# Side-chain variation in a minibinder against a DUF3969 family protein

The target was the DUF3969 family protein from Chitinivorax sp. B, with the sequence: MKNEKLYRLERVLLLLSLGLCNGIKAGAIDIEEACAYLYSPLMLRNLKEAGASEELYRLIEMGLELEDTETLIPQNIGRDLEEMIAMAIKILTESSDSAPIRDKWFNPIFDNLLSN

The starting design was a minibinder of 77 residues: LPAYSPEQLATPEGRGRARRDILALRERILRRIDDREAALAEADGPKTHAEIAKMVERARRHLAAVEENLRELDRMN

All structures were computed, and each outcome reflects a model's assessment of the predicted interface rather than a measurement.

## Charged positions on helices 2 and 3

In round 1, Arg28→His in the binder's helix 2 produced a far poorer predicted binder than the start. Arg28 had formed a salt bridge with target Asp68, and the variant could not be placed reliably on the target. Histidine, shorter and mostly uncharged, probably could not sustain that pairing.

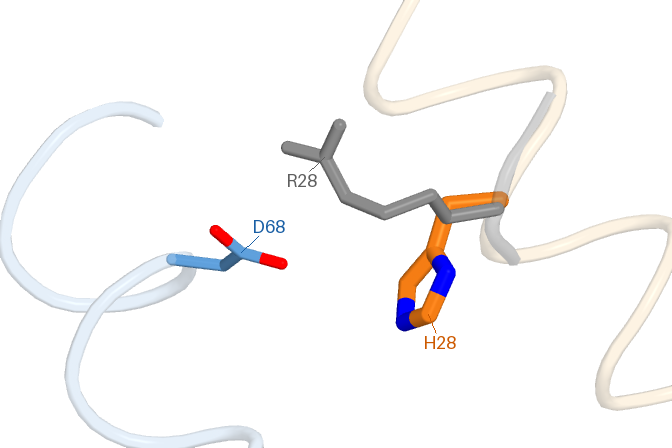
Arg28→His overlaid on the earlier pose near target Asp68, with the old side chain gray, the new one orange and the target's residues blue. Only one of the repeated predictions is pictured each time, with dashes for its possible hydrogen bonds; the discussion ignores those that don't recur across predictions.

Round 2 tested Glu51→Gly in helix 3 and gave a poorer predicted binder. Glu51 had only grazed target Arg58, and the variant's placement was uncertain, so the contacts did not explain the loss.

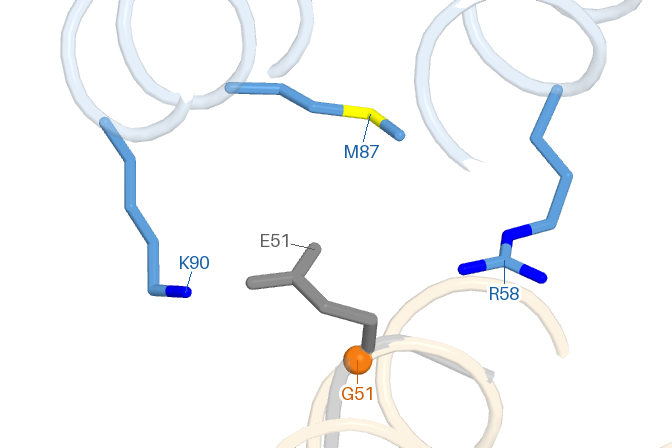
Glu51→Gly overlaid on the earlier pose, with target Arg58, Met87 and Lys90.

Lys54→His, also in helix 3, made a better predicted binder in round 3 and became the best design so far. Lysine had lacked a steady partner, whereas histidine rested against target Glu83, and binder Glu51 gained a salt bridge with target Arg58. The compact ring may have settled on this surface more readily than a flexible lysine.

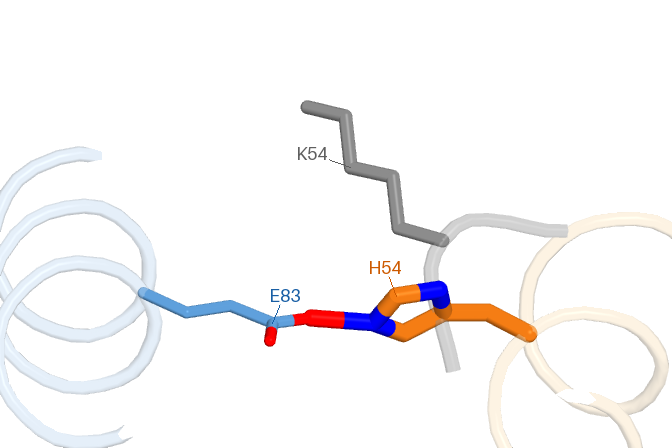
Lys54→His beside target Glu83.

## Nonpolar contacts and neighbouring salt bridges

Round 4 combined Glu51→Tyr and Ala65→Ile in helix 3, yielding a poorer predicted binder. The tyrosine lay against target Glu55, Met87, Lys90 and Ile91 and hydrogen-bonded to Glu94, while the isoleucine kept alanine's contact with target Ile73 and added Asn76. However, the salt bridges from binder Glu51 to target Arg58 and from binder Lys47 to target Glu55 disappeared, as did binder Asn69's hydrogen bond to the backbone of target Leu72. These losses may have outweighed the added packing, though neither mutation was tested alone.

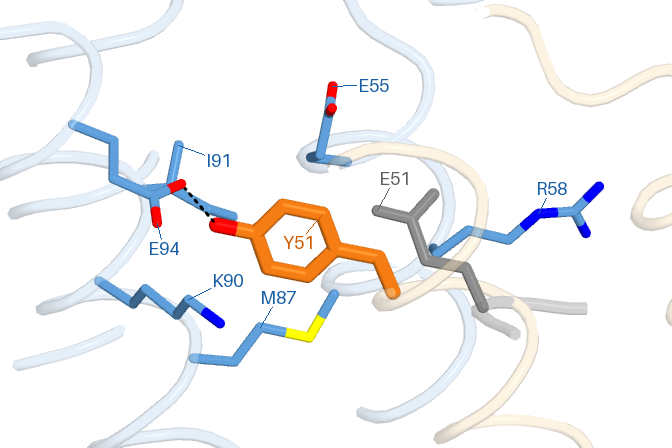
Glu51→Tyr among target Glu55, Arg58, Met87, Lys90, Ile91 and Glu94.

With Leu25→Val in helix 2, round 5 gave a far poorer predicted binder. Leu25 had nestled against target Asp68 and Leu72, and no dependable arrangement emerged for the variant. Valine is also hydrophobic but shorter and branched nearer the backbone, suggesting that shape mattered here.

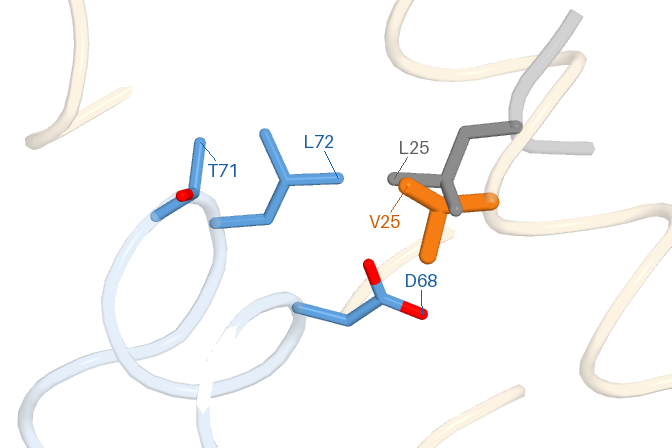
Leu25→Val near target Asp68, Thr71 and Leu72.

Round 6 paired Arg28→Thr with Arg36→Asn in helix 2, and the result was a poorer predicted binder. The arginines had formed salt bridges with target Asp68 and Glu65 respectively, and neither short, neutral replacement held a contact. Binder Arg32 also lost its bridge to Asp68. Reduced charge pairing was the likely cause, although each mutation's share was unknown.

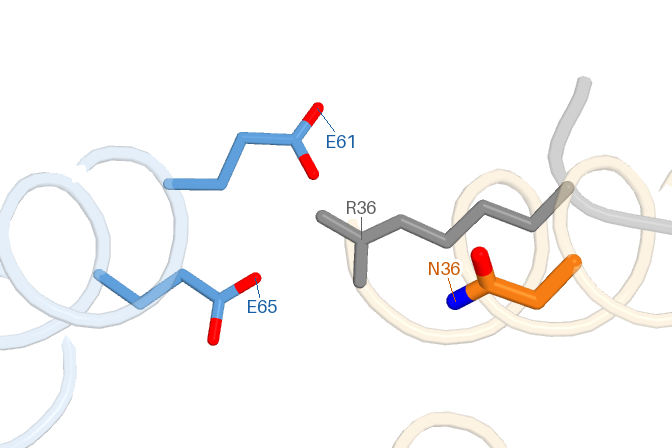
Arg36→Asn near target Glu61 and Glu65.

## The early part of helix 3, and helix 1

Round 7 returned to Glu51→Gly, now alongside His54, and gave a better predicted binder that was carried forward. In this background, Glu51 had paired with target Arg58 but also pressed against the like-charged target Glu55. Glycine gave up the bridge and removed the repulsion, and binder Thr48 gained a hydrogen bond to target Glu54. The close approach to Glu55 had been absent from the starting design, which may explain the contrast with round 2.

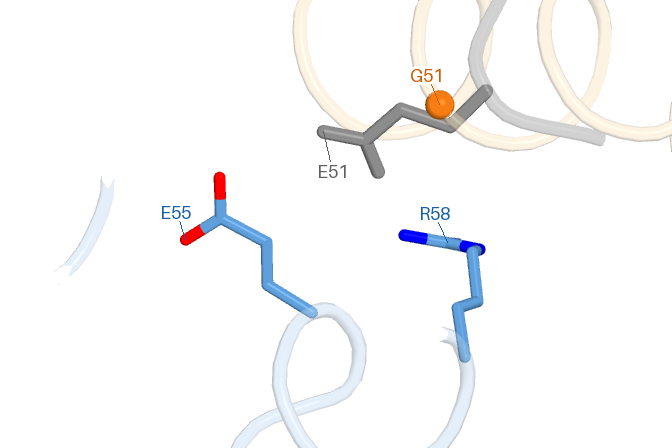
Glu51→Gly beside target Glu55 and Arg58.

Ala10→Glu in helix 1 left predicted binding about the same in round 8 and was not retained. Neither residue made a lasting contact with the target, consistent with a position outside the interface.

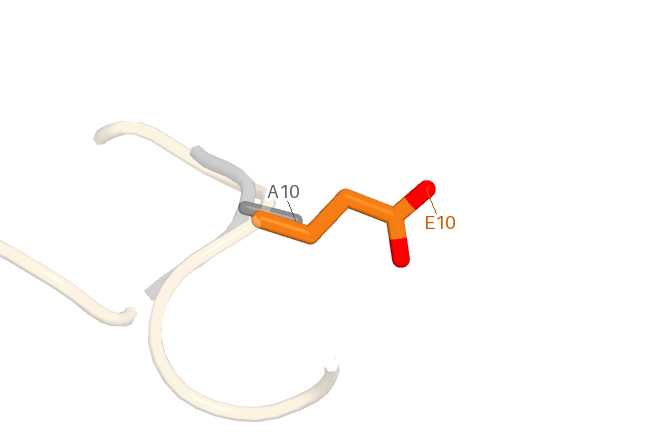
Ala10→Glu, with no target residue close enough to draw.

In round 9, Ile52→Tyr in helix 3 made a comparable predicted binder and was set aside. Tyrosine lay against target Arg58, which isoleucine had only brushed, and the binder's own Arg58 gained a hydrogen bond to the backbone of target Asp80. Loss of the bond between binder Thr48 and target Glu54 may have offset these gains.

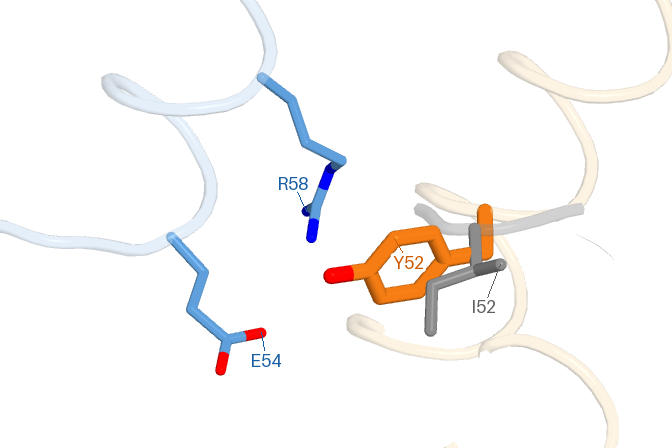
Ile52→Tyr near target Glu54 and Arg58.

Round 10 introduced Gly51→Ala next door, giving neither a better nor a poorer predicted binder, so glycine stayed. The methyl group met target Glu55, but salt bridges from binder Arg32 to target Glu65 and from binder Lys47 to Glu55 were lost. Either small, uncharged residue appeared acceptable in this background.

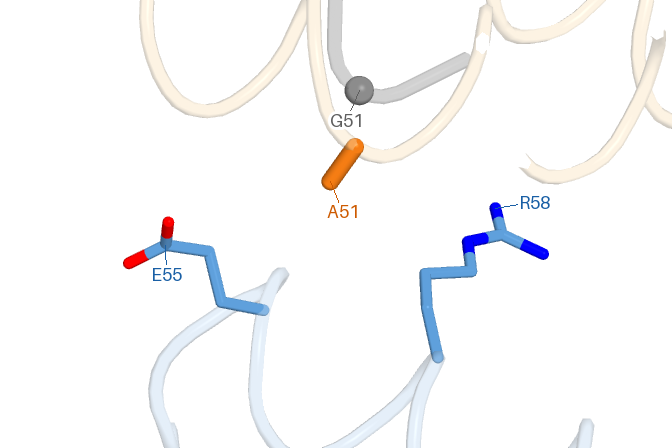
Gly51→Ala beside target Glu55 and Arg58.

## Arginines facing the acidic surface

Round 11 joined Arg36→Tyr in helix 2 with Arg61→Trp in helix 3 and produced a far poorer predicted binder. Arg36 had bridged to target Glu61 and Glu65, and Arg61 to target Asp80 and Glu83. Bulky, neutral rings cannot form such salt bridges, a plausible reason for the decline, but the modelled complex was too uncertain to show what either ring did.

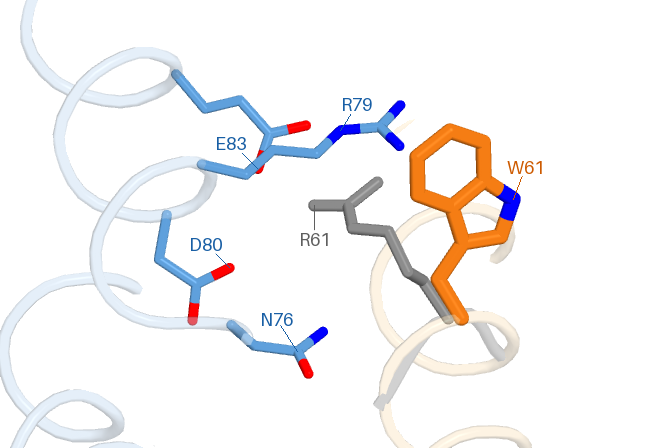
Arg61→Trp overlaid on the earlier pose, with target Asn76, Arg79, Asp80 and Glu83.

Arg28→Glu and Arg32→Asp reversed two charges on helix 2 in round 12, making a far poorer predicted binder. Where the arginines had formed salt bridges, Glu28 now faced target Asp68 and Asp32 faced target Glu65. Binder Arg36 lost its bridge to Glu65 as well. Attraction to this acidic patch had most likely turned into repulsion.

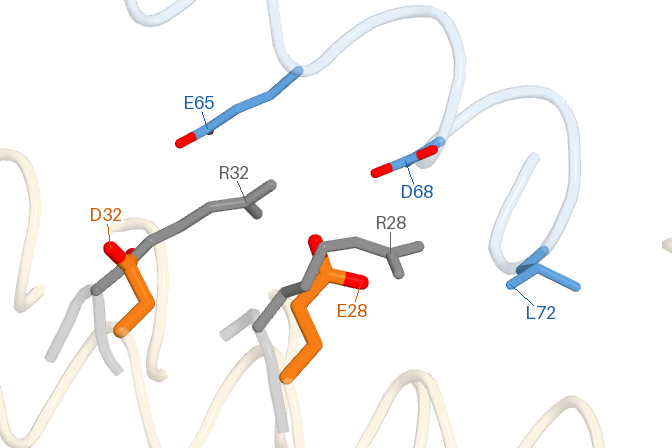
Arg28→Glu and Arg32→Asp with target Glu65, Asp68 and Leu72.

## The surroundings of target Leu72 and the face of helix 3

Round 13 combined Ile22→Leu in helix 2 with Ile52→Arg in helix 3, and this far better predicted binder became the best design so far. Unlike Ile22, which had no consistent contact, Leu22 reached the hydrophobic target Leu72. Arg52 replaced a glancing contact with target Arg58 by a salt bridge to target Glu54. In the binder's N-terminal loop, Pro2 also met Leu72, and Ala3 formed a backbone-to-backbone hydrogen bond with target Thr71. Both packing and charge pairing plausibly helped, but their contributions could not be separated.

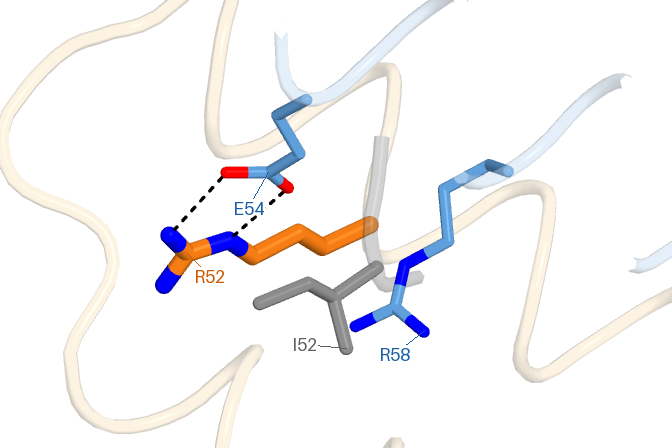
Ile52→Arg near target Glu54 and Arg58.

Arg61→Val in helix 3 gave a similar predicted binder in round 14 and was not kept. Arginine had paired with target Glu83 while lying against the like-charged target Arg79, whereas valine merely skimmed target Asn76. Removing an attraction and a repulsion together may have cost little, particularly as binder His54 gained a hydrogen bond to Glu83.

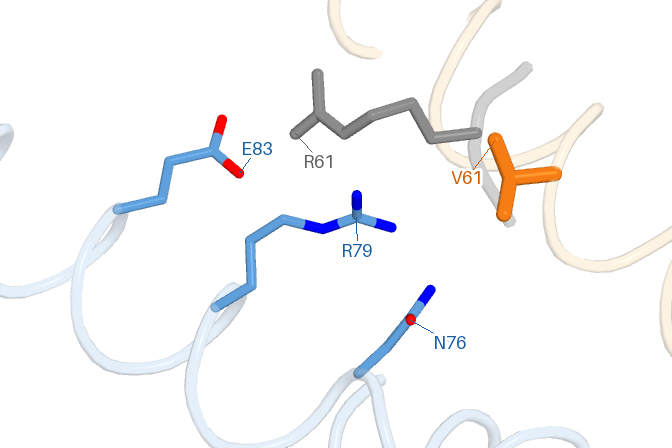
Arg61→Val with target Asn76, Arg79 and Glu83.

In round 15, Pro2→Ile in the N-terminal loop resulted in a poorer predicted binder. Proline's packing against target Leu72 gave way to faint contacts with target Thr71 and Pro74, and binder Ala3 lost touch with Pro74. The proline ring may have held the loop in a suitable shape.

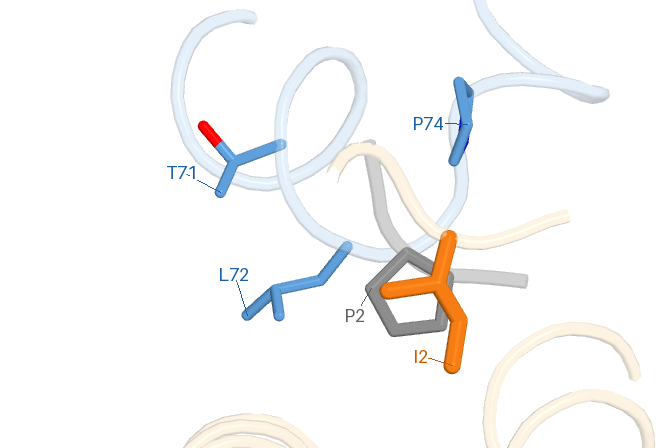
Pro2→Ile near target Thr71, Leu72 and Pro74.

Round 16 placed Asp21→Asn and Leu25→Phe in helix 2, giving a poorer predicted binder. Asn21 touched target Leu72 more lightly than aspartate had, while Phe25 kept leucine's partners and added target Ile73. Binder Pro2 left Leu72, and Ala3 lost its backbone bond to target Thr71. The larger ring may have displaced the loop, although Asn21 could also have contributed.

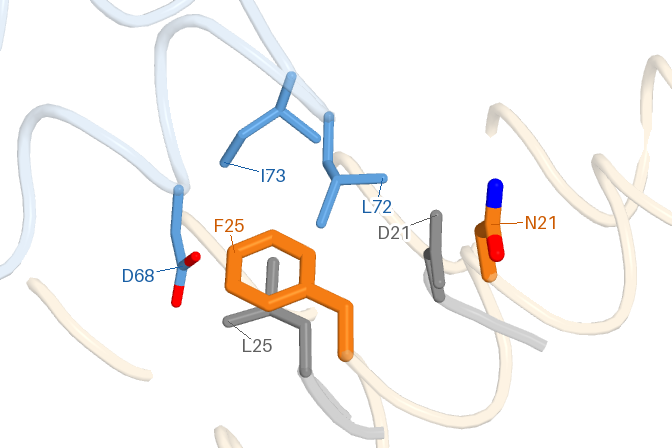
Asp21→Asn and Leu25→Phe with target Asp68, Leu72 and Ile73.

Leu25→Val was tested on the newer background in round 17 and again made a far poorer predicted binder. Valine still contacted target Asp68 and Leu72, but binder Pro2 lost Leu72, and Ala3 shifted from target Thr71 to Leu72, forfeiting its backbone bond. Touching the same partners was apparently no substitute for leucine's fit.

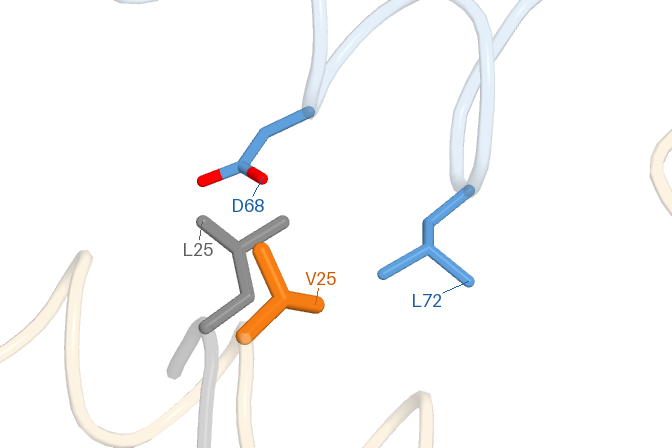
Leu25→Val beside target Asp68 and Leu72.

Round 18 coupled Pro2→Met in the loop with Arg61→Asp in helix 3, and the variant was a poorer predicted binder. Met2 lay against target Pro74 instead of Leu72, and binder Ala3 lost its bond to target Thr71. Asp61 had no stable partner in place of arginine's bridge to target Glu83. Rounds 14 and 15 pointed toward the loss of proline as the cause, but an effect of the new negative charge could not be excluded.

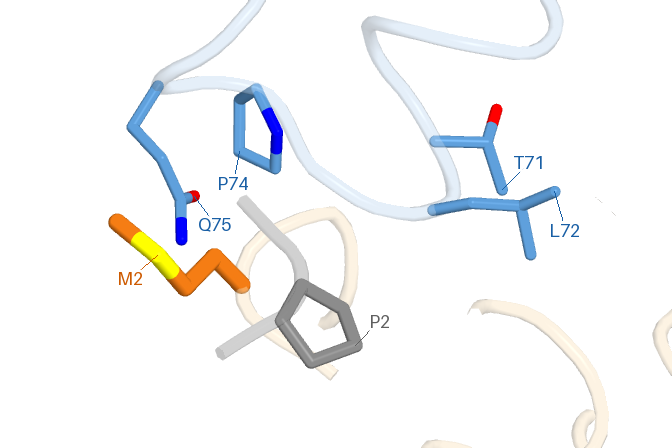
Pro2→Met near target Thr71, Leu72, Pro74 and Gln75.

## The interface as a whole

The best design overall came from round 13 and carried Ile22→Leu, Glu51→Gly, Ile52→Arg and Lys54→His. It was a far better predicted binder than the start, with a confidently modelled interface.

Its sequence was: LPAYSPEQLATPEGRGRARRDLLALRERILRRIDDREAALAEADGPKTHAGRAHMVERARRHLAAVEENLRELDRMN

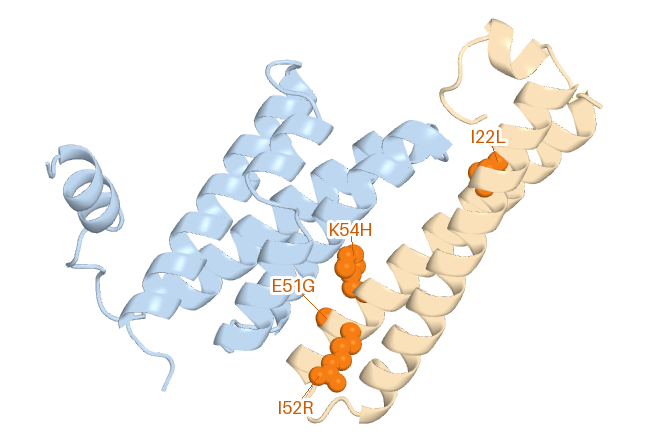
The final complex, with the target pale blue, the binder pale orange and the side chains that differ from the start as orange spheres.

The predictions favored a binder that answered the target's acidic surface with long, positive side chains and fitted closely around target Leu72. On helix 2, this meant arginines at 28, 32 and 36 facing target Asp68 and Glu65, and leucine at 25. Proline was preferred at binder position 2, while Leu22 and Arg52 were favored as a pair, meeting target Leu72 and Glu54 respectively. Helix 3 did best with histidine at 54 against target Glu83 and, once that was present, a small neutral residue at 51. Binder Met55, Arg58, His62 and Asn69 also carried contacts but were never varied, whereas position 61 tolerated valine.

The predictions disfavored shortening Leu25 to valine, replacing Pro2, and neutralizing or reversing the helix 2 arginines that faced the target. No variant that introduced tyrosine, phenylalanine or tryptophan improved predicted binding, even where the ring reached more of the target.